Recognition of MGF 100-2L by a minibinder

The target is protein MGF 100-2L of African swine fever virus, and the chain shown may be one domain of it.

Target sequence: MGNKESKYLEMCSEEAWLNIPNIFKCIFIRKLFYNKWLKYQEKKLKKSLKLLSFYHPKKDFVGIRDMLHMAPGGSYFITDNITEEFLMLVVKHPEDGSAEFTKLCLKGSCIVIDGYYYDTLHIFLSETPDIYKYPLIRYDR

Starting binder, 65 residues: MKPYLTLQELFSAAELDGMEVLAVEPNPDVPGWSIVTLRDEDGFIVRVRMPAADGAQVLREAEAQ

Structure prediction before any mutation:
Amino acid sequence: MGNKESKYLEMCSEEAWLNIPNIFKCIFIRKLFYNKWLKYQEKKLKKSLKLLSFYHPKKDFVGIRDMLHMAPGGSYFITDNITEEFLMLVVKHPEDGSAEFTKLCLKGSCIVIDGYYYDTLHIFLSETPDIYKYPLIRYDR
Amino acid sequence: MKPYLTLQELFSAAELDGMEVLAVEPNPDVPGWSIVTLRDEDGFIVRVRMPAADGAQVLREAEAQ
């Protein structure tokens, strides 16, 4: 039973918050620096995710259906929404061919999936290999 | 920003009007979360994971229609 705890990763470190210099004397200034640091880390993480071979830019629902239609079960990829506000992880389920959508929420240097924090997307994928089997590689460079 | 995908973030209003909610079930792997299963007009099956309270709201809204 405890062996399923791999889905429950530790929260992304709050050590960066604790490293904010003590010279700040009010909660507002400390919150501003923390928020700027979080935004910087999130931009870096988003950029790294867009460099993955299975990142496909700006797929709407019809485009997602087209990607998955001919793909084998277990095929997955990431894409961003139309407004580029967030990235989504999409998989064709091996059992019935249904599409499962997961929002990749970025919090600092971590990805939040189903309320759990992951240092990398690959950690999440490695914990669910029976579902996420085949990255759909983008070759249109 | 919510830490989960909402149906309004995934589908347009017109697409949602064509969706049928088939099930809202607890996620067996993630306590406190639910899986919402939908079918579009062409029979394509979609699954979206969200907190149980939000899944219950989806079910209530679907039953009210």

The site spans a helical patch bearing F61 and R65, a strand running through A99 and F101, and neighbouring side chains including F86, M88, D96 and D114. In what follows, residues numbered 59 or higher are the target's and the rest are the binder's. All structures and binding effects described here are computed, and none has been measured. Each design is compared with its parent, the best design up to that point.

The first design combines L10->I and R49->Q. In the parent, L10 lies against target M88 and F101, while R49 forms salt bridges with E100 and D114 and a hydrogen bond to T102. Predicted binding is essentially unchanged, and the parent stays. I10 touches only F101, and Q49 hydrogen bonds to E100. New backbone bonds from binder E9 to N81 and I82 may offset the lost salt bridges.

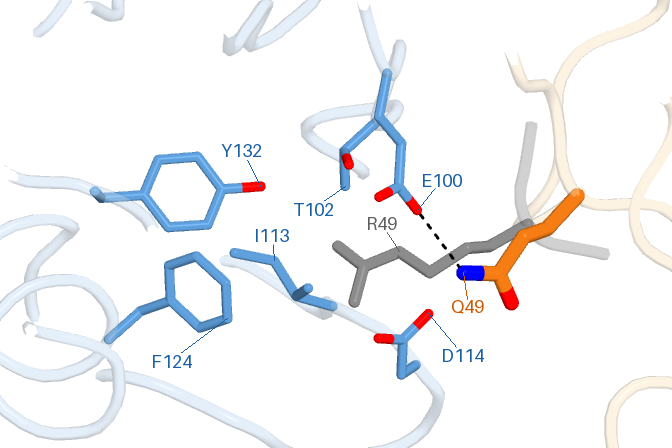
R49->Q near target E100, T102 and D114, with the old side chain gray, the new one orange and target residues blue. In every panel, a dashed line is a polar contact in that particular model; some don't hold up in repeat predictions, and the text doesn't count them.

Y4->I, L10->Q and R47->W alter a residue with a backbone bond to K103, the contact with M88 and F101, and an arginine that pairs with D96 and hydrogen bonds to S98. The design is predicted to bind far more weakly, and no reliable complex emerges. Placing an amide against nonpolar side chains and removing a charge beside D96 are both plausible costs.

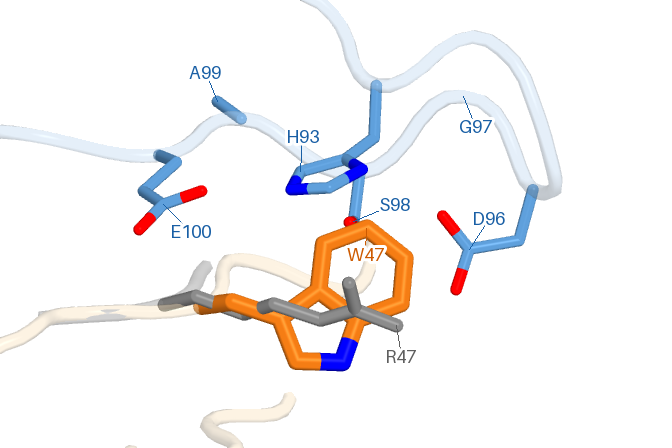
R47->W, overlaid on the parent's pose, near target D96, S98 and E100.

F44->L shrinks a side chain resting on F61, R65 and A99, while R47->Q and R49->Q replace the arginines facing D96, E100 and D114. Predicted binding is reduced. L44 keeps the same neighbours, and Q47 keeps its backbone bonds to A99 and F101, but the salt bridges of both arginines disappear. This acidic stretch of the target probably prefers some positive charge opposite it.

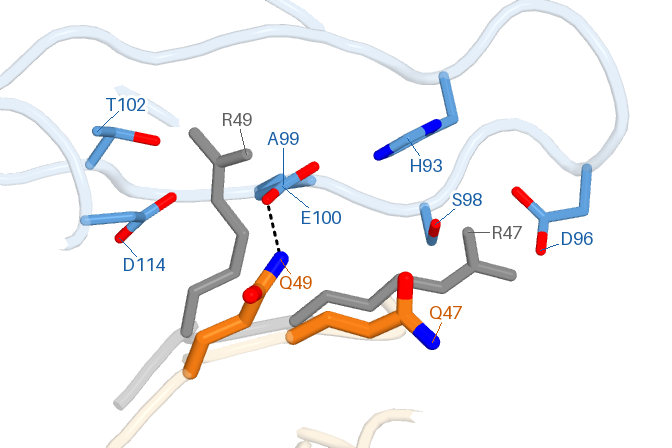
R47->Q and R49->Q opposite target D96, E100 and D114.

E9->Q and L10->E change a glutamate that touches F86 and pairs with K103, and the leucine on M88 and F101. The pair is expected to hurt. Q9 keeps F86 but loses the salt bridge, and E10 reaches only M88. A carboxylate likely suits this nonpolar patch poorly.

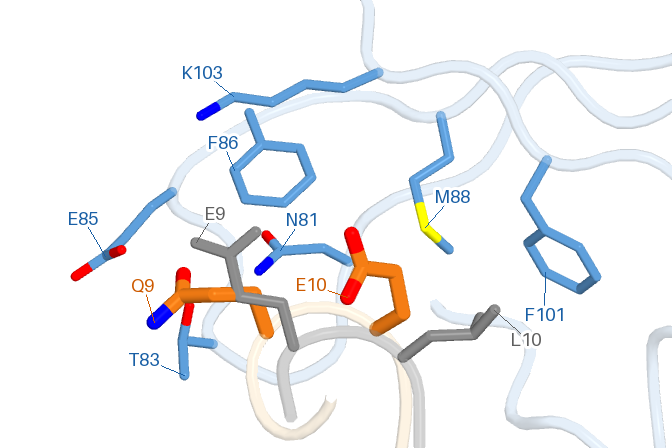
E9->Q and L10->E near target F86, M88, F101 and K103.

L5->R replaces a leucine nestled among F86, M88, F101 and K103, and R47->M replaces the partner of D96. This design is predicted to bind more weakly. R5 finds no lasting contact, and M47 lies against H93 and E100 without pairing with D96. Lost nonpolar packing and lost charge may both contribute.

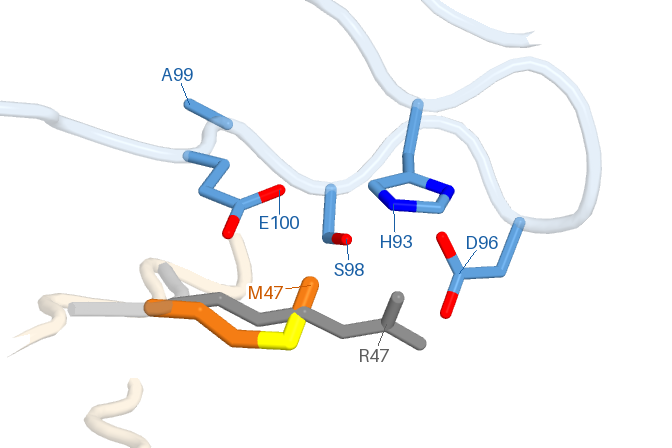
R47->M near target H93, D96 and E100.

Y4->K, E15->R and R49->D affect the backbone contact with K103, a contact with F61, and the salt bridges to E100 and D114. They are predicted to impair binding severely, leaving no dependable model of the complex. Repulsion is a likely factor, since D49 would put an acid beside the target's acids.

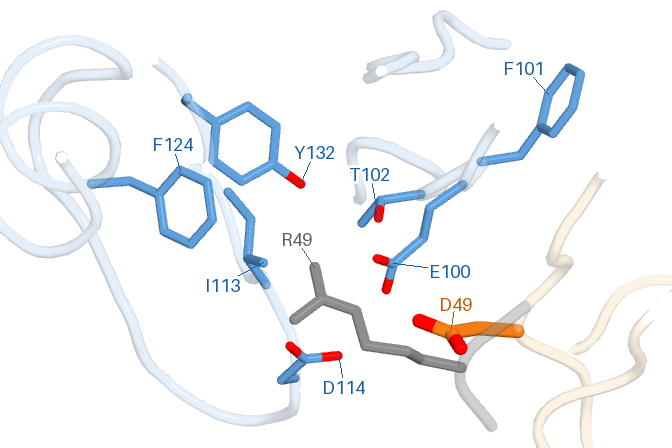
R49->D beside target E100, T102 and D114.

I45->Q changes a strand residue that touches S98 and shares a backbone bond with A99, and R49->A truncates the arginine on E100 and D114. Predicted binding is reduced. Q45 preserves its contacts, whereas A49 no longer engages the target. The short side chain is the likelier cause, as it cannot supply even the hydrogen bond that glutamine made.

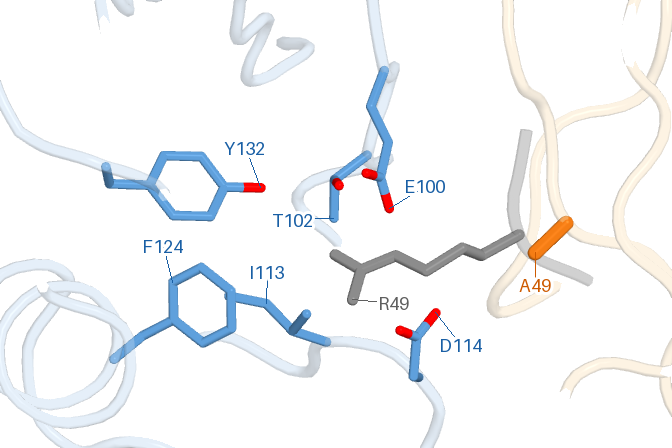
R49->A near target E100, T102 and D114.

L10->I, E15->W and I45->S revisit the residues touching M88 and F101, F61, and S98 and A99, respectively. Predicted binding is improved, and all three substitutions pass into the new parent. W15 covers V62 as well as F61, I10 touches only F101, and S45 retains the backbone bond, which needs no large side chain. The added nonpolar contact may help, though no substitution is tested alone.

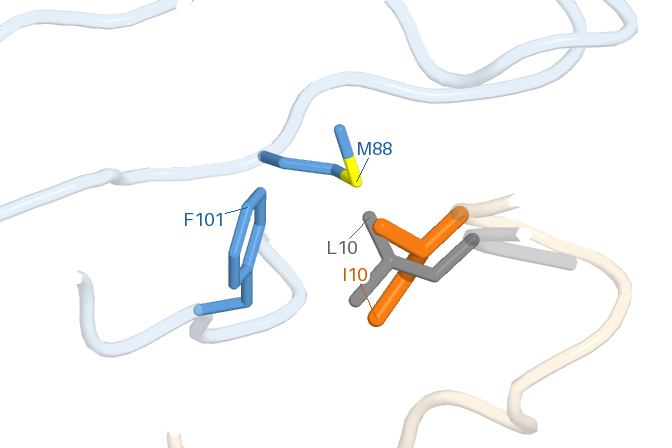
L10->I beside target M88 and F101.

In the new parent, L5 sits in the patch around F86, M88 and F101, V30 grazes D114, and F44 lies on F61, R65, L68 and A99. Together, L5->E, V30->S and F44->L are expected to hurt greatly. S30 gains hydrogen bonds to D114, but E5 and L44 both lose steady contact with the target. The polar gain apparently cannot repay the lost packing.

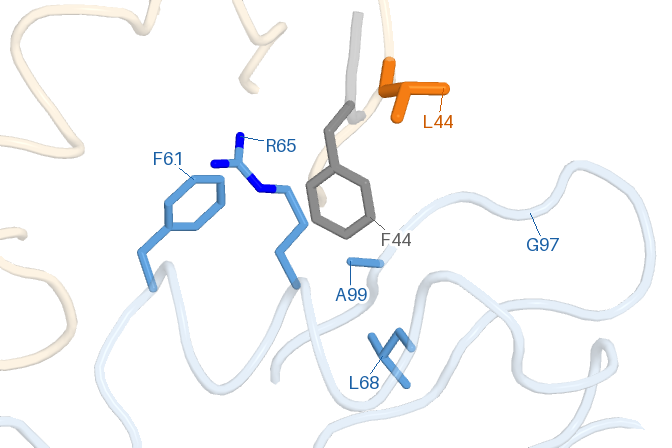
F44->L near target F61, R65, L68 and A99.

L5->N and I10->D put polar groups in place of two aliphatic side chains that meet F101. The design is predicted to bind much more weakly and has no trustworthy pose. Burying an amide and a carboxylate here would probably cost their hydration with little in return.

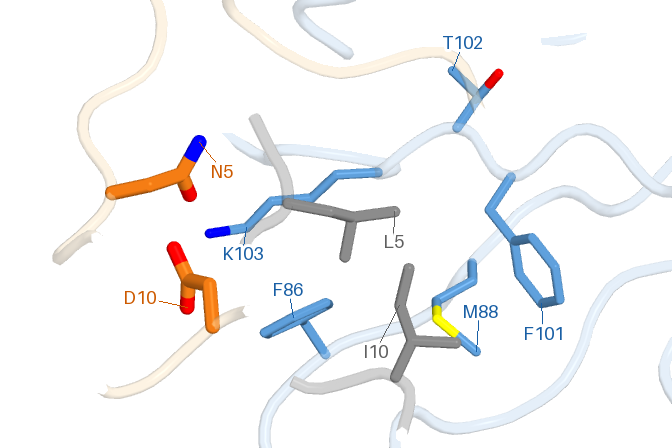
L5->N and I10->D, overlaid on the parent's pose, near target F86, M88 and F101.

P3->V replaces a proline touching C105, and F44->Y adds a hydroxyl to the ring on F61, R65, L68 and A99. Predicted binding is sharply reduced. Y44 keeps all its neighbours but L68, while V3 leaves the target and binder M1 and K2 lose their hold on K103. These changes do not readily explain so large an effect.

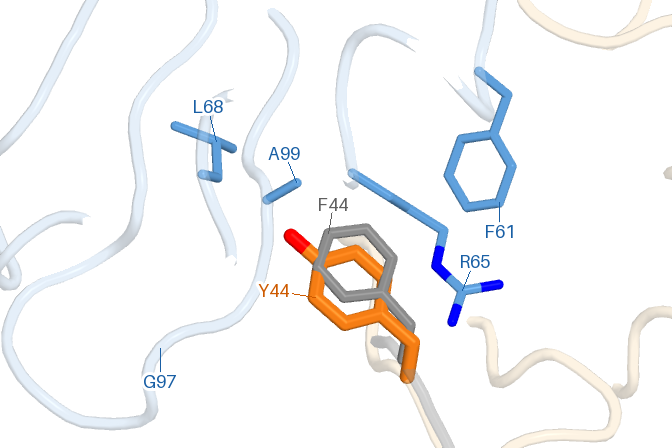
F44->Y near target F61, R65, L68 and A99.

F11->R, S45->N and R49->E alter the contacts with F61, with S98 and A99, and with E100 and D114. They are predicted to impair binding greatly, and no convincing complex forms. As with aspartate, glutamate at 49 would face like charges, and the loss of an aromatic ring beside F61 may add to the cost.

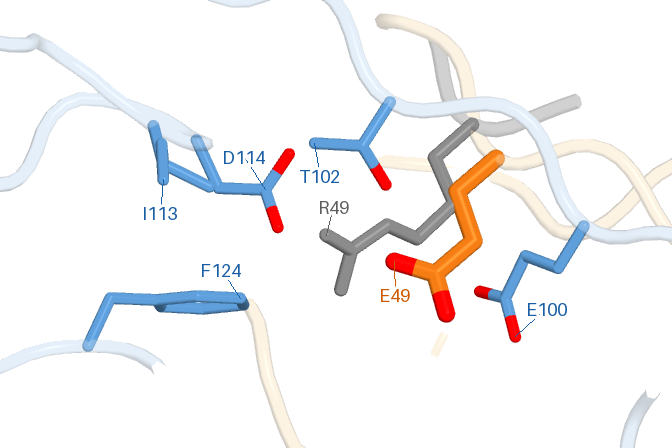
R49->E, overlaid on the parent's pose, near target E100 and D114.

D40->E lengthens a salt bridge partner of R65, F44->V removes the ring on F61 and R65, and V46->I enlarges a residue against F61 and F101. The design is predicted to bind far more weakly, with no well-defined pose. Valine may cover too little of the helical patch, although the other substitutions could also disturb the fit.

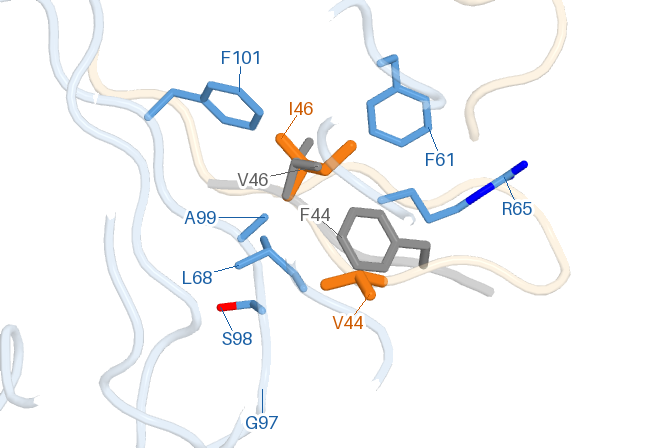
F44->V and V46->I near target F61, R65 and F101.

F44->L again replaces that ring, now with R47->Y at the arginine bonded to H93, D96 and S98. The combination is expected to hurt badly. L44 only brushes G97 and S98, and binder V46 loses F61. Y47 keeps the backbone bonds but none of the side-chain polar bonds, suggesting that strand pairing alone is insufficient.

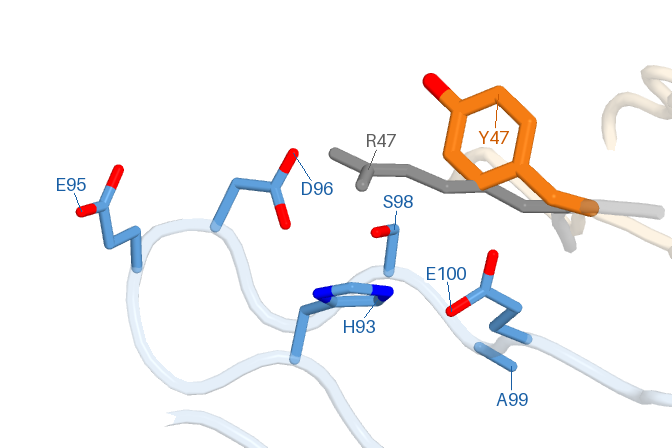
R47->Y near target H93, D96, S98 and E100.

F11->L and R49->N shorten the residues that meet F61 and the acids E100 and D114. Predicted binding is greatly reduced, and the binder finds no reliable placement. Because a neutral amide at 49 was tolerated once, the lost ring at 11 is a suspect, though asparagine may also be too short.

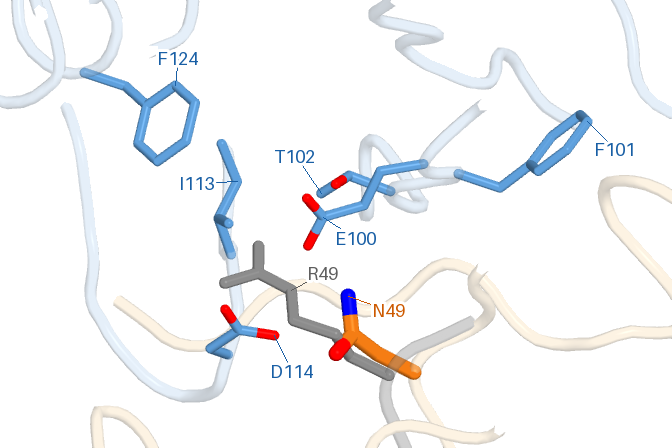
R49->N, overlaid on the parent's pose, near target E100, T102 and D114.

L5->R, E9->D and S45->T change the leucine near F86 and F101, a glutamate with backbone bonds to N81 and I82, and the serine paired with A99. The design is predicted to bind more weakly. D9 and T45 reproduce the old contacts, while R5 again fails to engage, making it the likeliest cause.

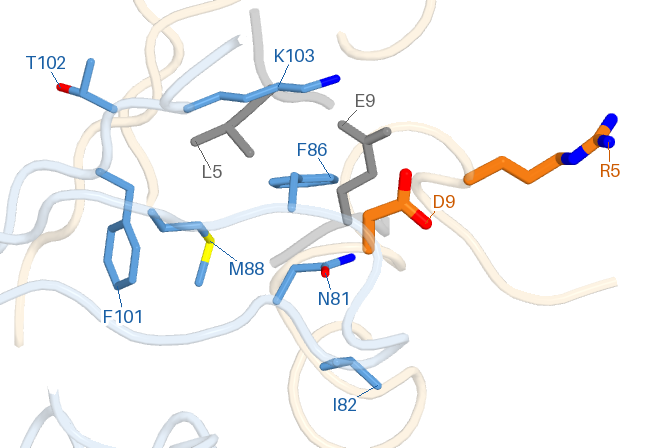
E9->D and L5->R near target N81, I82, F86 and F101.

I10->Y replaces a side chain touching only F101, and W15->D replaces the ring on F61 and V62. The pair is predicted to improve binding, and both are carried forward. Y10 spans F86, M88 and F101, D15 still touches F61, and binder M19 regains F61. Broader coverage by tyrosine probably accounts for the gain, which comes despite the loss of V62 and of the contacts made by M1 and K2.

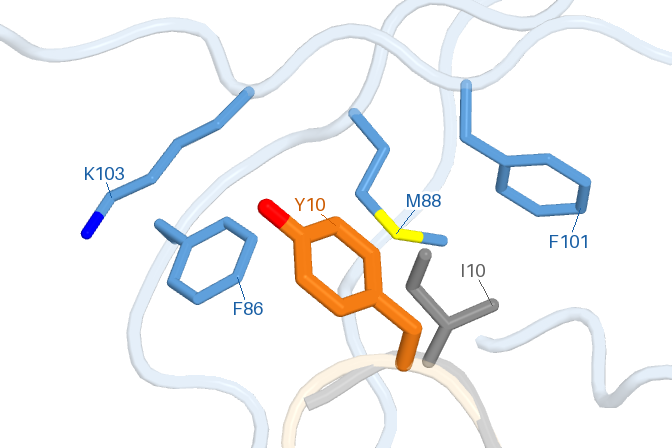
I10->Y beside target F86, M88 and F101.

F11->Y adds a hydroxyl to a ring now touching both F61 and F101, and R49->Q removes the salt bridge to D114. This design is predicted to bind much more weakly and yields no credible complex. The earlier tolerance of Q49 suggests that the hydroxyl fits poorly, although the parent has changed since then.

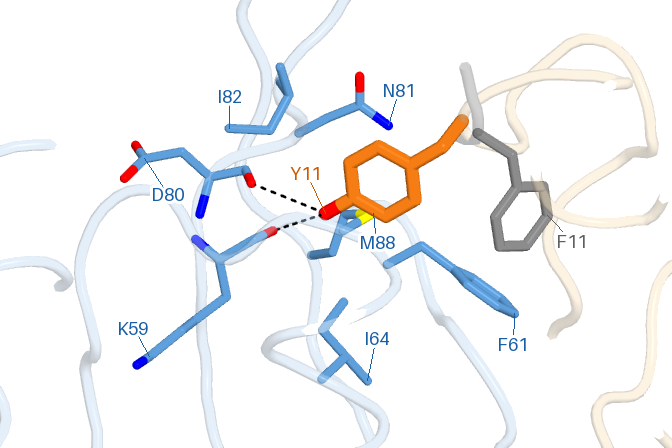
F11->Y near target F61, I64, I82 and M88.

W33->Y changes a ring lying on D114 and G115, and F44->Y changes the one on F61, R65 and A99. Predicted binding is improved, and both substitutions are kept. Y33 adds a hydrogen bond to the backbone of G115, a plausible source of the gain, while Y44 retains the same neighbours. Tyrosine is thus acceptable at 44 here, so its earlier poor showing may reflect P3->V or the different parent.

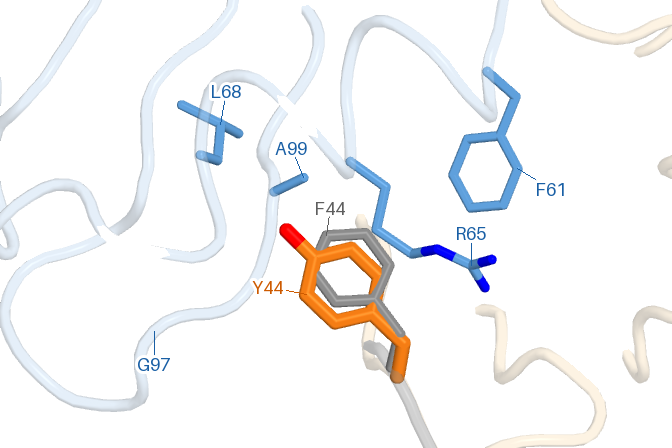
F44->Y against target F61, R65 and A99.

This last design is the best overall. It carries L10->Y, E15->D, W33->Y, F44->Y and I45->S, has a confidently modelled interface, and is predicted to bind far more tightly than the starting binder.

Final sequence: MKPYLTLQEYFSAADLDGMEVLAVEPNPDVPGYSIVTLRDEDGYSVRVRMPAADGAQVLREAEAQ

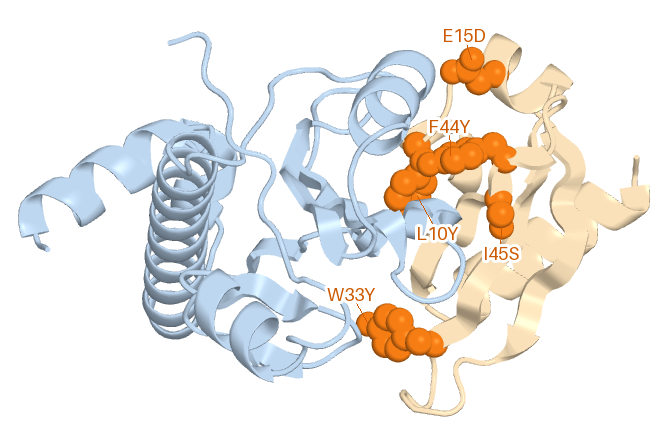
The final complex, with the target pale blue, the binder pale orange and side chains that differ from the start as orange spheres.

For this target, the predictions favor aromatic side chains on its nonpolar surfaces: tyrosine at binder position 10 across F86, M88 and F101, phenylalanine at 11 against F61 and F101, and phenylalanine or tyrosine at 44 over F61 and R65. They favor a strand that pairs with A99 and F101 through the backbone at 45 and 47, with serine sufficient at 45 and valine retained at 46. The best design's polar contacts come from arginines at 47 and 49 facing D96, E100 and D114, aspartates at 40 and 42 facing R65, and tyrosine at 33 reaching G115. Position 15 accepts either tryptophan or aspartate.

The predictions disfavor acids at 49, small polar or acidic residues at 10, polar or charged residues at 5, aliphatic replacements at 44, and replacing F11 or R47. Since every substitution was made alongside others, these preferences are inferences, firmest where several designs agree.